# Recognizing a patch of charges and methionines on a heptose phosphatase

A loop methionine, its nonpolar side chain set beside a charged aspartate, marked the site studied here on D,D-heptose 1,7-bisphosphate phosphatase from Bacteriovoracaceae. A 73-residue minibinder faced this site, mainly with its first and third helices. Binding was never measured, and all structures and outcomes described here came from computational prediction.

Target sequence: MHKALFLDRDGIVNIDKGYVYKWEDIIWIEEIFQMIKLANERGYKVIVLTNQSGIDRGMYTHEDVHTLHQKMHAFLAGKNLKVDDWFYCAEMDSELRKPRPGMLILARDKHDIDLTQSFMIGDKPSDVFETDGKFVGPSTLLVEGNYDLKDAHTKERVKVFKDHAKILEELKKVL

Starting binder sequence: QLSEEEELKRFEEIVRRMVKKRGLEEEAEIIIEFARKNDARIVDELYDYLFSRNGGNARKAMKELAKLLKKLQ

In silico complex, binder last:
Amino acid sequence: MHKALFLDRDGIVNIDKGYVYKWEDIIWIEEIFQMIKLANERGYKVIVLTNQSGIDRGMYTHEDVHTLHQKMHAFLAGKNLKVDDWFYCAEMDSELRKPRPGMLILARDKHDIDLTQSFMIGDKPSDVFETDGKFVGPSTLLVEGNYDLKDAHTKERVKVFKDHAKILEELKKVL
Amino acid sequence: QLSEEEELKRFEEIVRRMVKKRGLEEEAEIIIEFARKNDARIVDELYDYLFSRNGGNARKAMKELAKLLKKLQ
């Protein structure tokens, strides 16, 4: 079984400007490069899990998101940084939509992941997966920002940090 | 890229689909009317928050959303 570093996209990989789907609109969060590098060096799979209901809304398409993720992947590869897979949910109501665990389960099964030894990085309460007690999800590290995280703070295996640099410091300790 | 009018029409279709089997027709009309008069993207943000707060329960999120939007009008 493999260990994984799961990443939200908007607010973790790139600046969250709302409904980001164009390559030219990507502004990278600099700490992510070191987080991915660390995960690569320590043998963690790096997997993006992102809600993209802008597709359901007709603001952009599956092709737009696929193309964006290919370009992001290639850019990271040019820095010798590897993302092993990219998952997204196109719908406002789906088993795939975080905090429902559909994308997490797909990633787990595809990559043979031990979730109990894995981490999820996010900035939203939805980045804490709902497991209904059926399995143990990844440990979750949340960065404070635009979302109220007070309820997430009380959940098992969840820690909240002031900024991305503090998450990177924690990853250096636990990966 | 869809126009704003086409995006709104798609939003209305999604909301009506979500209520069809949940018995939330009144809530759907409140949500749709708010989106027509205001910015549908604000409604998306509120839905996202309520969906997450309710553990991914779309029915409960929609009920709470309709109540909130009615108060904002």
């Amino acid at each position: 079984m493999h260990k994984a570093l799961f990443l939200d996209r908007d607010g973790i990989v790139n600046i969250d400007k709302g409904y980001v789907y164009k390559w030219e609109d990507i502004i990278w969060i600099e700490e992510i490069f070191q987080m991915i590098k660390l995960a690569n060096e320590r043998g963690y799979k790096v997997i993006v899990l992102t809600n993209q209901s802008g597709i359901d809304r007709g603001m952009y398409t599956h092709e737009d998101v696929h193309t964006l993720h290919q370009k992001m992947h290639a850019f990271l590869a040019g820095k010798n940084l590897k993302v092993d897979d990219w998952f997204y949910c196109a719908e406002m109501d789906s088993e795939l939509r975080k905090p429902r665990p559909g994308m997490l389960i797909l990633a787990r099964d595809k990559h043979d992941i031990d979730l109990t030894q894995s981490f999820m990085i996010g900035d939203k309460p939805s980045d804490v997966f709902e497991t209904d007690g059926k399995f143990v999800g990844p440990s979750t590290l949340l960065v404070e920002g635009n979302y109220d995280l007070k309820d997430a703070h009380t959940k098992e295996r969840v820690k909240v940090f002031k900024d991305h640099a503090k998450i990177l410091e924690e990853l250096k300790k636990v990966l | 890229q869809l126009s704003e009018e086409e995006e709104l029409k798609r939003f209305e279709e999604i909301v009506r689909r979500m209520v069809k089997k949940r018995g939330l027709e009144e809530e759907a009309e409140i949500i749709i009317e708010f989106a027509r008069k205001n910015d549908a993207r604000i409604v998306d943000e509120l839905y996202d928050y309520l969906f997450s707060r309710n553990g991914g329960n779309a029915r409960k999120a929609m009920k709470e959303l309709a109540k909130l939007l009615k108060k904002l009008q």

Each step altered the working design, meaning the best binder up to that point, and was judged against it.

## 1. Leu2 to Phe and Gly56 to Ala

Both substitutions fell in binder loops, where Leu2 rested on target Gly58 and Gly56 grazed target Pro99 and Arg100. Computed binding went down sharply, and the variant was discarded. The model could not place it reliably, and the effects of the two substitutions could not be separated.

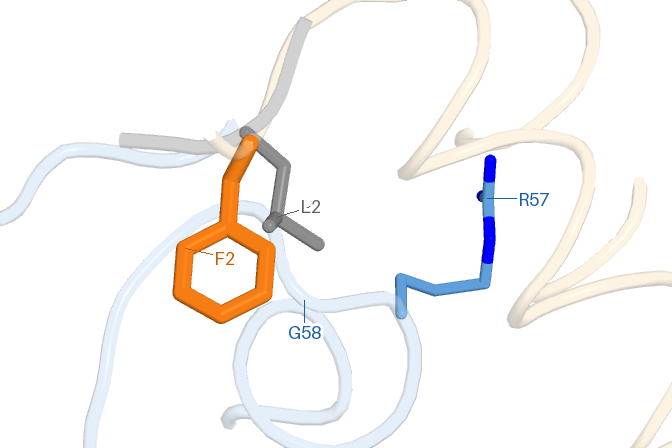
Leu2 to Phe, overlaid on the earlier pose near target Arg57 and Gly58, with the old side chain gray, the new one orange and target residues blue. In every panel, a dashed line is a polar contact in that particular model; the discussion ignores those that don't recur across predictions.

## 2. Phe11 to Gln

Phe11, in the binder's first helix, lay against target Arg57. With glutamine there, computed binding fell steeply, so phenylalanine stayed. No dependable complex emerged, perhaps because a flexible polar side chain could not replace the ring's packing.

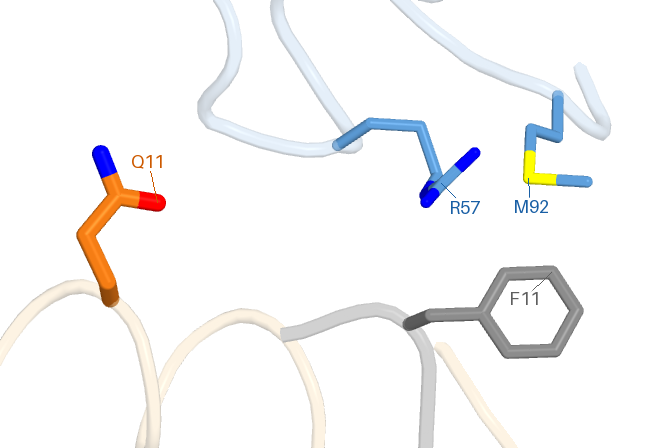
Phe11 to Gln, overlaid on the earlier pose near target Arg57 and Met92.

## 3. Phe51 to Tyr

In the binder's third helix, Phe51 touched target Arg97, Pro99 and Arg100. Computed binding went up, and Tyr51 entered the working design.

Tyrosine kept the Arg97 and Pro99 contacts, traded Arg100 for target Asp93, and hydrogen-bonded to both Asp93 and the backbone of target Ser94. Binder Arg41 meanwhile left target Tyr19. The hydroxyl probably helped by finding polar partners while the ring stayed packed.

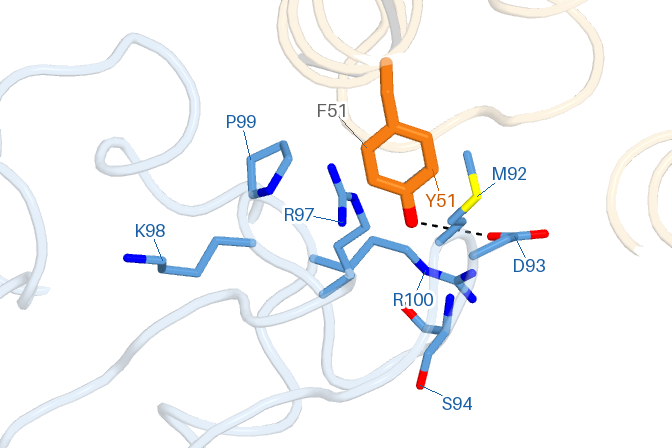
Phe51 to Tyr among target Asp93, Ser94, Arg97, Pro99 and Arg100.

## 4. Ala58 to Gly

Ala58, in the binder's fourth helix, sat against target Asp93. Removing its methyl group lowered computed binding, and alanine was retained. Glycine hardly reached Asp93, and its flexibility may also have loosened the helix.

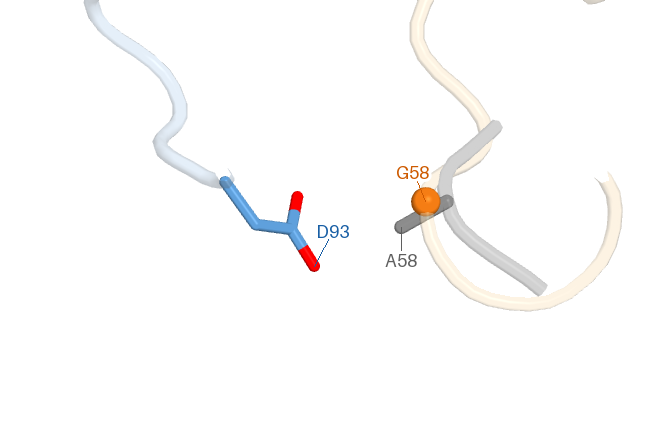
Ala58 to Gly beside target Asp93.

## 5. Phe11 to Tyr and Arg41 to Lys

Binder Phe11 contacted target Arg57, while Arg41, in the third helix, leaned on target Met59. Computed binding went down, and neither substitution was kept.

Tyr11 only brushed target Met92, and Lys41 found no lasting partner. Elsewhere, binder Arg10 lost a salt bridge to target Asp56 and touched target Gly58, binder Met18 met target Met92, and binder Asp48 paired with Arg57. Poorer packing at either substituted position may have outweighed those gains.

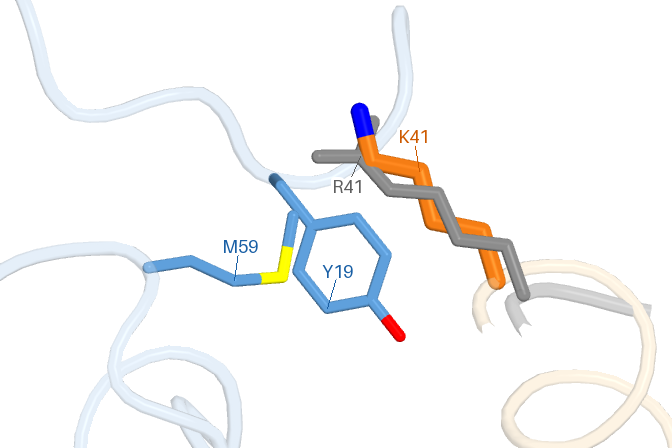
Arg41 to Lys near target Tyr19 and Met59.

## 6. Ala58 to Ser

This step added a hydroxyl to the binder alanine touching target Asp93. Computed binding held about level, and the working design kept alanine.

Ser58 packed against Asp93 and hydrogen-bonded to it, and binder Met18 also reached it, but binder Tyr51 lost its hold on that residue. One interaction with the aspartate seemed simply to have replaced another.

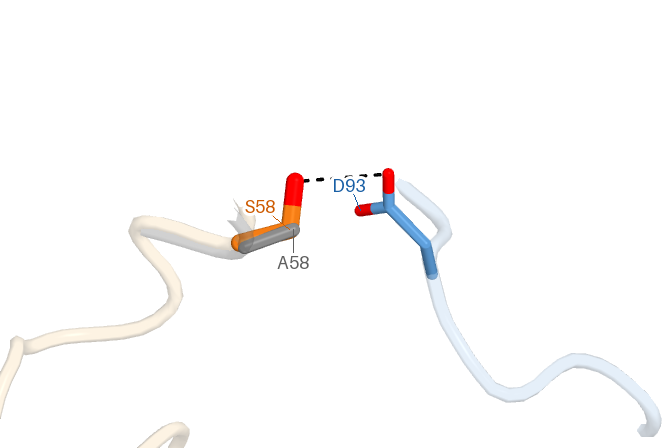
Ala58 to Ser beside target Asp93.

## 7. Gly55 to Ile

Gly55, in a binder loop, skimmed target Pro99, Arg100 and Glu130. Isoleucine brought computed binding down and was dropped. It packed against Glu130, but a hydrocarbon is a poor partner for a carboxylate, and the branched residue may have strained the loop.

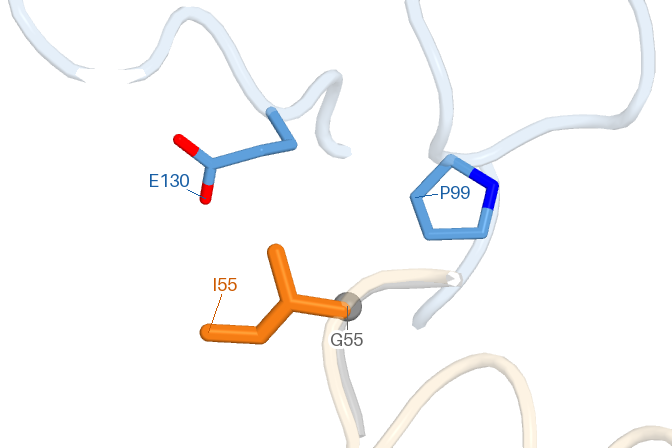
Gly55 to Ile near target Pro99 and Glu130.

## 8. Asp44 to Val

Asp44, in the binder's third helix, made a hydrogen bond to target Tyr19 and a salt bridge to target Arg57. Computed binding rose, and Val44 was carried forward.

Valine gave up both polar links and nestled against target Arg57 and Met92. Binder Met18 gained contact with target Asp93, while binder Tyr51 lost its links there and binder Phe11 left Arg57. Nonpolar packing plausibly suited this spot better than a charge, which must shed water to enter an interface.

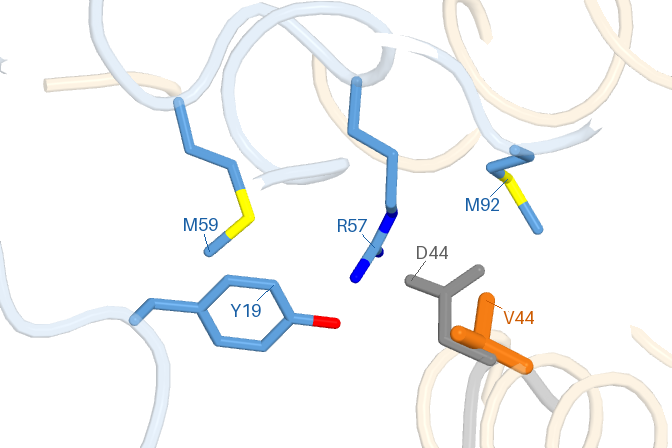
Asp44 to Val among target Tyr19, Arg57, Met59 and Met92.

## 9. Tyr47 to Phe

Tyr47, in the binder's third helix, lay on target Met92 and hydrogen-bonded to its backbone. Computed binding dropped sharply, and tyrosine remained. The variant had no trustworthy placement, but since only the hydroxyl had been removed, the backbone hydrogen bond was probably important.

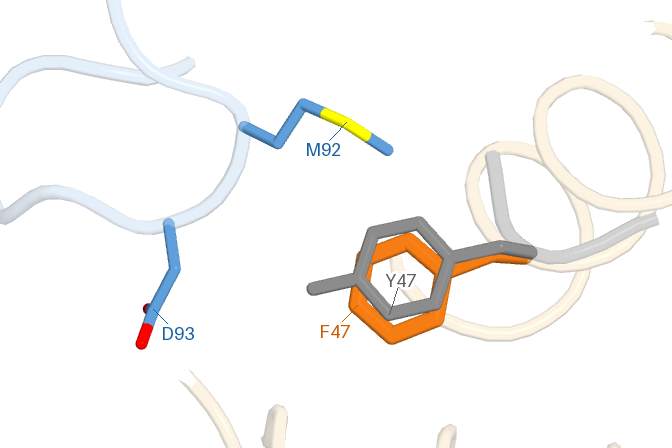
Tyr47 to Phe, overlaid on the earlier pose near target Met92 and Asp93.

## 10. Ala58 to Lys

Lysine replaced the small binder residue resting on target Asp93. Computed binding went far down, and the substitution was rejected. The model settled on no convincing complex. Although the charges were complementary, the long side chain probably lacked room where alanine and serine had fitted.

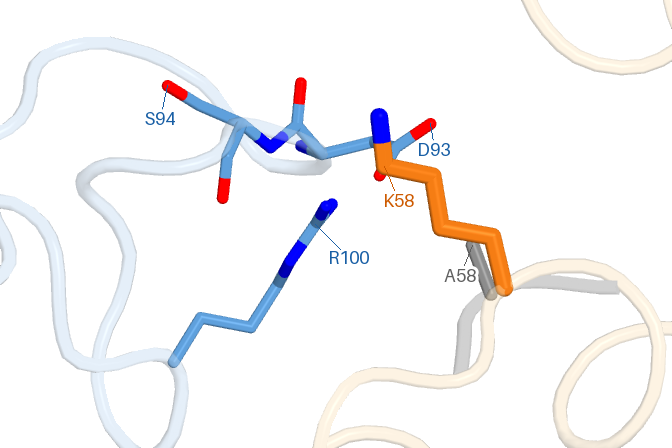
Ala58 to Lys, overlaid on the earlier pose near target Asp93, Ser94 and Arg100.

## 11. Tyr51 to Arg

Binder Tyr51 at this point lay against target Arg97 and Pro99. A large fall in computed binding followed, so tyrosine stayed. The variant's contacts were uncertain, but arginine removed the aromatic ring and may have been repelled by target Arg97, Lys98 and Arg100.

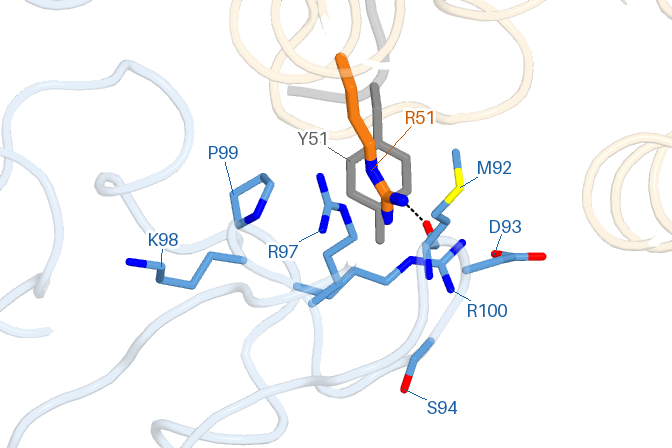
Tyr51 to Arg among target Asp93, Arg97, Lys98, Pro99 and Arg100.

## 12. Asp48 to Ser

Asp48, in the binder's third helix, formed a salt bridge with target Arg97. Serine sent computed binding steeply down and was not adopted. No reliable arrangement was predicted. Unlike the aspartate at position 44, this one apparently supplied a charge that the interface needed.

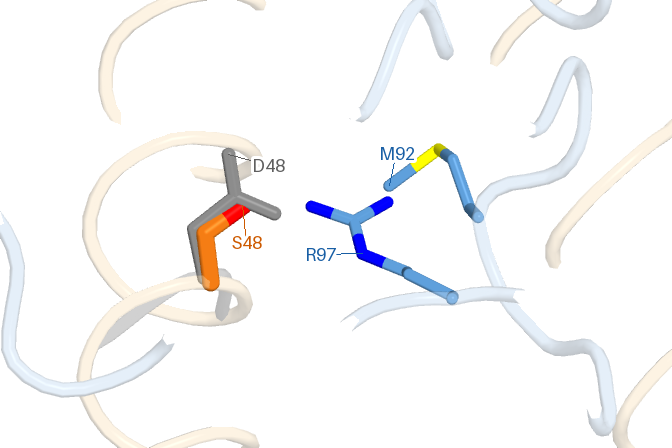
Asp48 to Ser, overlaid on the earlier pose near target Met92 and Arg97.

## 13. Ile14 to Tyr and Ser52 to Tyr

Ile14, in the binder's first helix, fitted against target Asp56, Arg57 and Met92. Ser52, in the third, hydrogen-bonded to the backbone of target Ser126. Computed binding went down heavily, and both substitutions were discarded. The binder could not be positioned with confidence; either bulky ring might have crowded the interface.

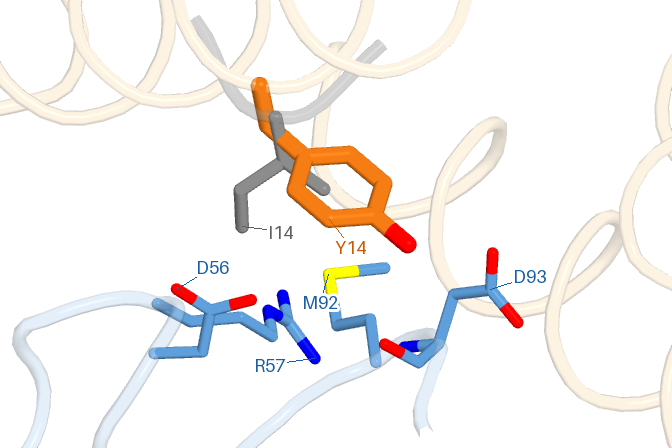
Ile14 to Tyr near target Asp56, Arg57, Met92 and Asp93.

## 14. Arg10 to Tyr and Tyr47 to Trp

Arg10, in the binder's first helix, lay alongside target Arg57, while binder Tyr47 held target Met92 through packing and a backbone hydrogen bond. Computed binding went up, and both substitutions joined the working design.

Tyr10 covered target Arg57 and Gly58, Trp47 preserved both interactions with Met92, and binder Tyr51 regained its links to target Asp93. Removing a positive charge beside Arg57 may have helped, as may the broader indole ring, which can still donate a hydrogen bond. Neither substitution was tested alone.

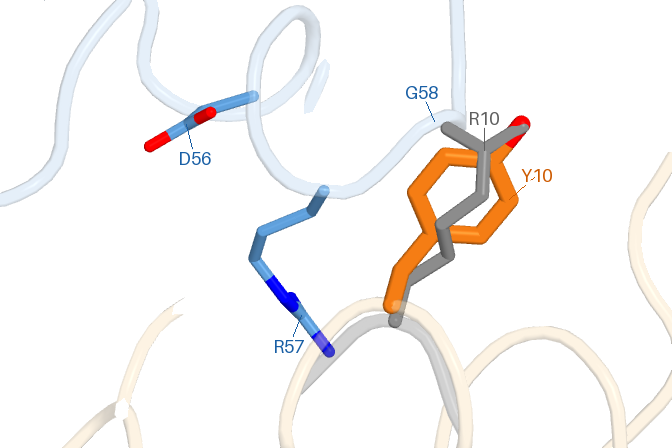
Arg10 to Tyr near target Asp56, Arg57 and Gly58.

## 15. Ser52 to Val and Gly56 to Asp

Binder Ser52 bonded to the backbone of target Ser126, and binder Gly56 lightly touched target Asp93, Pro99 and Arg100. Computed binding fell a long way, leaving the working design unchanged. No credible complex was obtained. Loss of the serine hydroxyl or of the loop's flexible glycine could have been responsible.

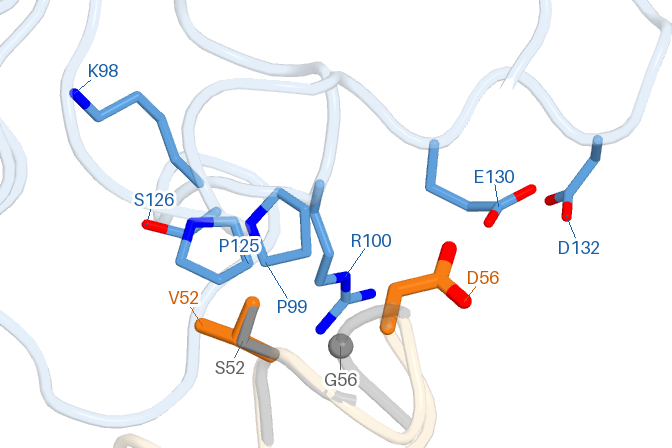
Ser52 to Val and Gly56 to Asp, overlaid on the earlier pose near target Pro99, Arg100, Ser126 and Glu130.

## 16. Ile14 to Met

Binder Ile14 still touched target Asp56, Arg57 and Met92. Computed binding went down sharply, and isoleucine was kept. Methionine reached Asp56 and Met92 but lost Arg57, suggesting that a compact, branched shape mattered beyond hydrophobicity alone.

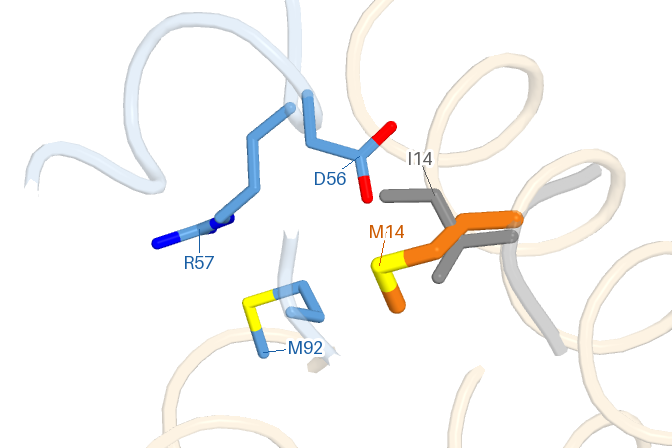
Ile14 to Met among target Asp56, Arg57 and Met92.

## 17. Arg22 to Tyr

Arg22, in the binder's first helix, made a salt bridge with target Asp93. Tyrosine raised computed binding and was adopted.

Tyr22 packed against Asp93 and hydrogen-bonded to it, while binder Lys21 took over the salt bridge. The gain probably came from adding a ring contact while a neighbor maintained the charge pairing.

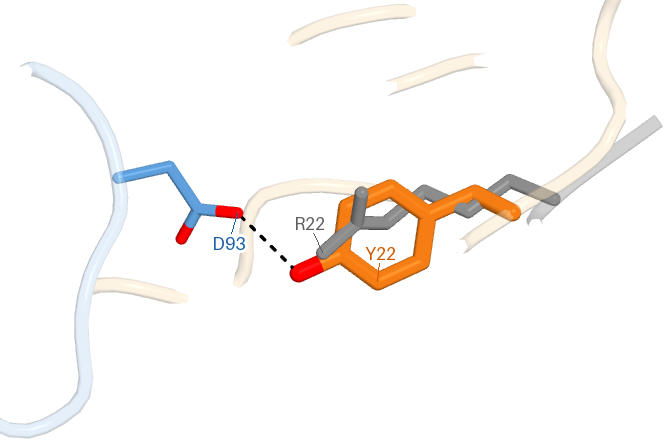
Arg22 to Tyr beside target Asp93.

## The resulting design and what the predictions favored

The best design emerged from step 17, with computed binding far above that of the starting binder and a confidently modelled interface. It combined Arg10 to Tyr, Arg22 to Tyr, Asp44 to Val, Tyr47 to Trp and Phe51 to Tyr.

Final binder sequence: QLSEEEELKYFEEIVRRMVKKYGLEEEAEIIIEFARKNDARIVVELWDYLYSRNGGNARKAMKELAKLLKKLQ

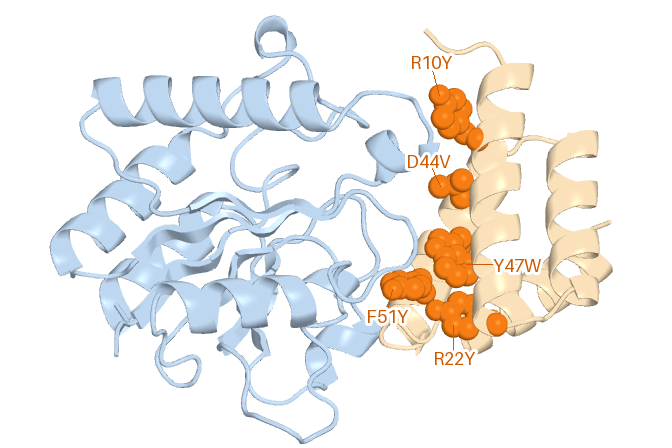
The whole final complex, with the target pale blue, the binder pale orange and side chains that differ from the start as orange spheres.

Around target Arg57 and Met92, the predictions favored branched nonpolar side chains, namely binder Ile14 and Val44. They also favored aromatic residues able to donate hydrogen bonds: tyrosine or tryptophan at binder position 47 for the Met92 backbone, and tyrosines at 22 and 51 for target Asp93. Binder Tyr10 covered Arg57 and Gly58 of the target, though its benefit was seen only together with Trp47.

The preferred binder kept an acid at 48 opposite target Arg97, phenylalanine at 11, glycine at 55 and a small side chain at 58, where serine did about as well as alanine. It also kept Ser52 against the backbone of target Ser126, although that position was only changed in paired substitutions. The predictions argued against removing the donor at 47 or the charge at 48, placing long positive side chains at 51 or 58, and exchanging the branched isoleucine at 14 for a flexible methionine.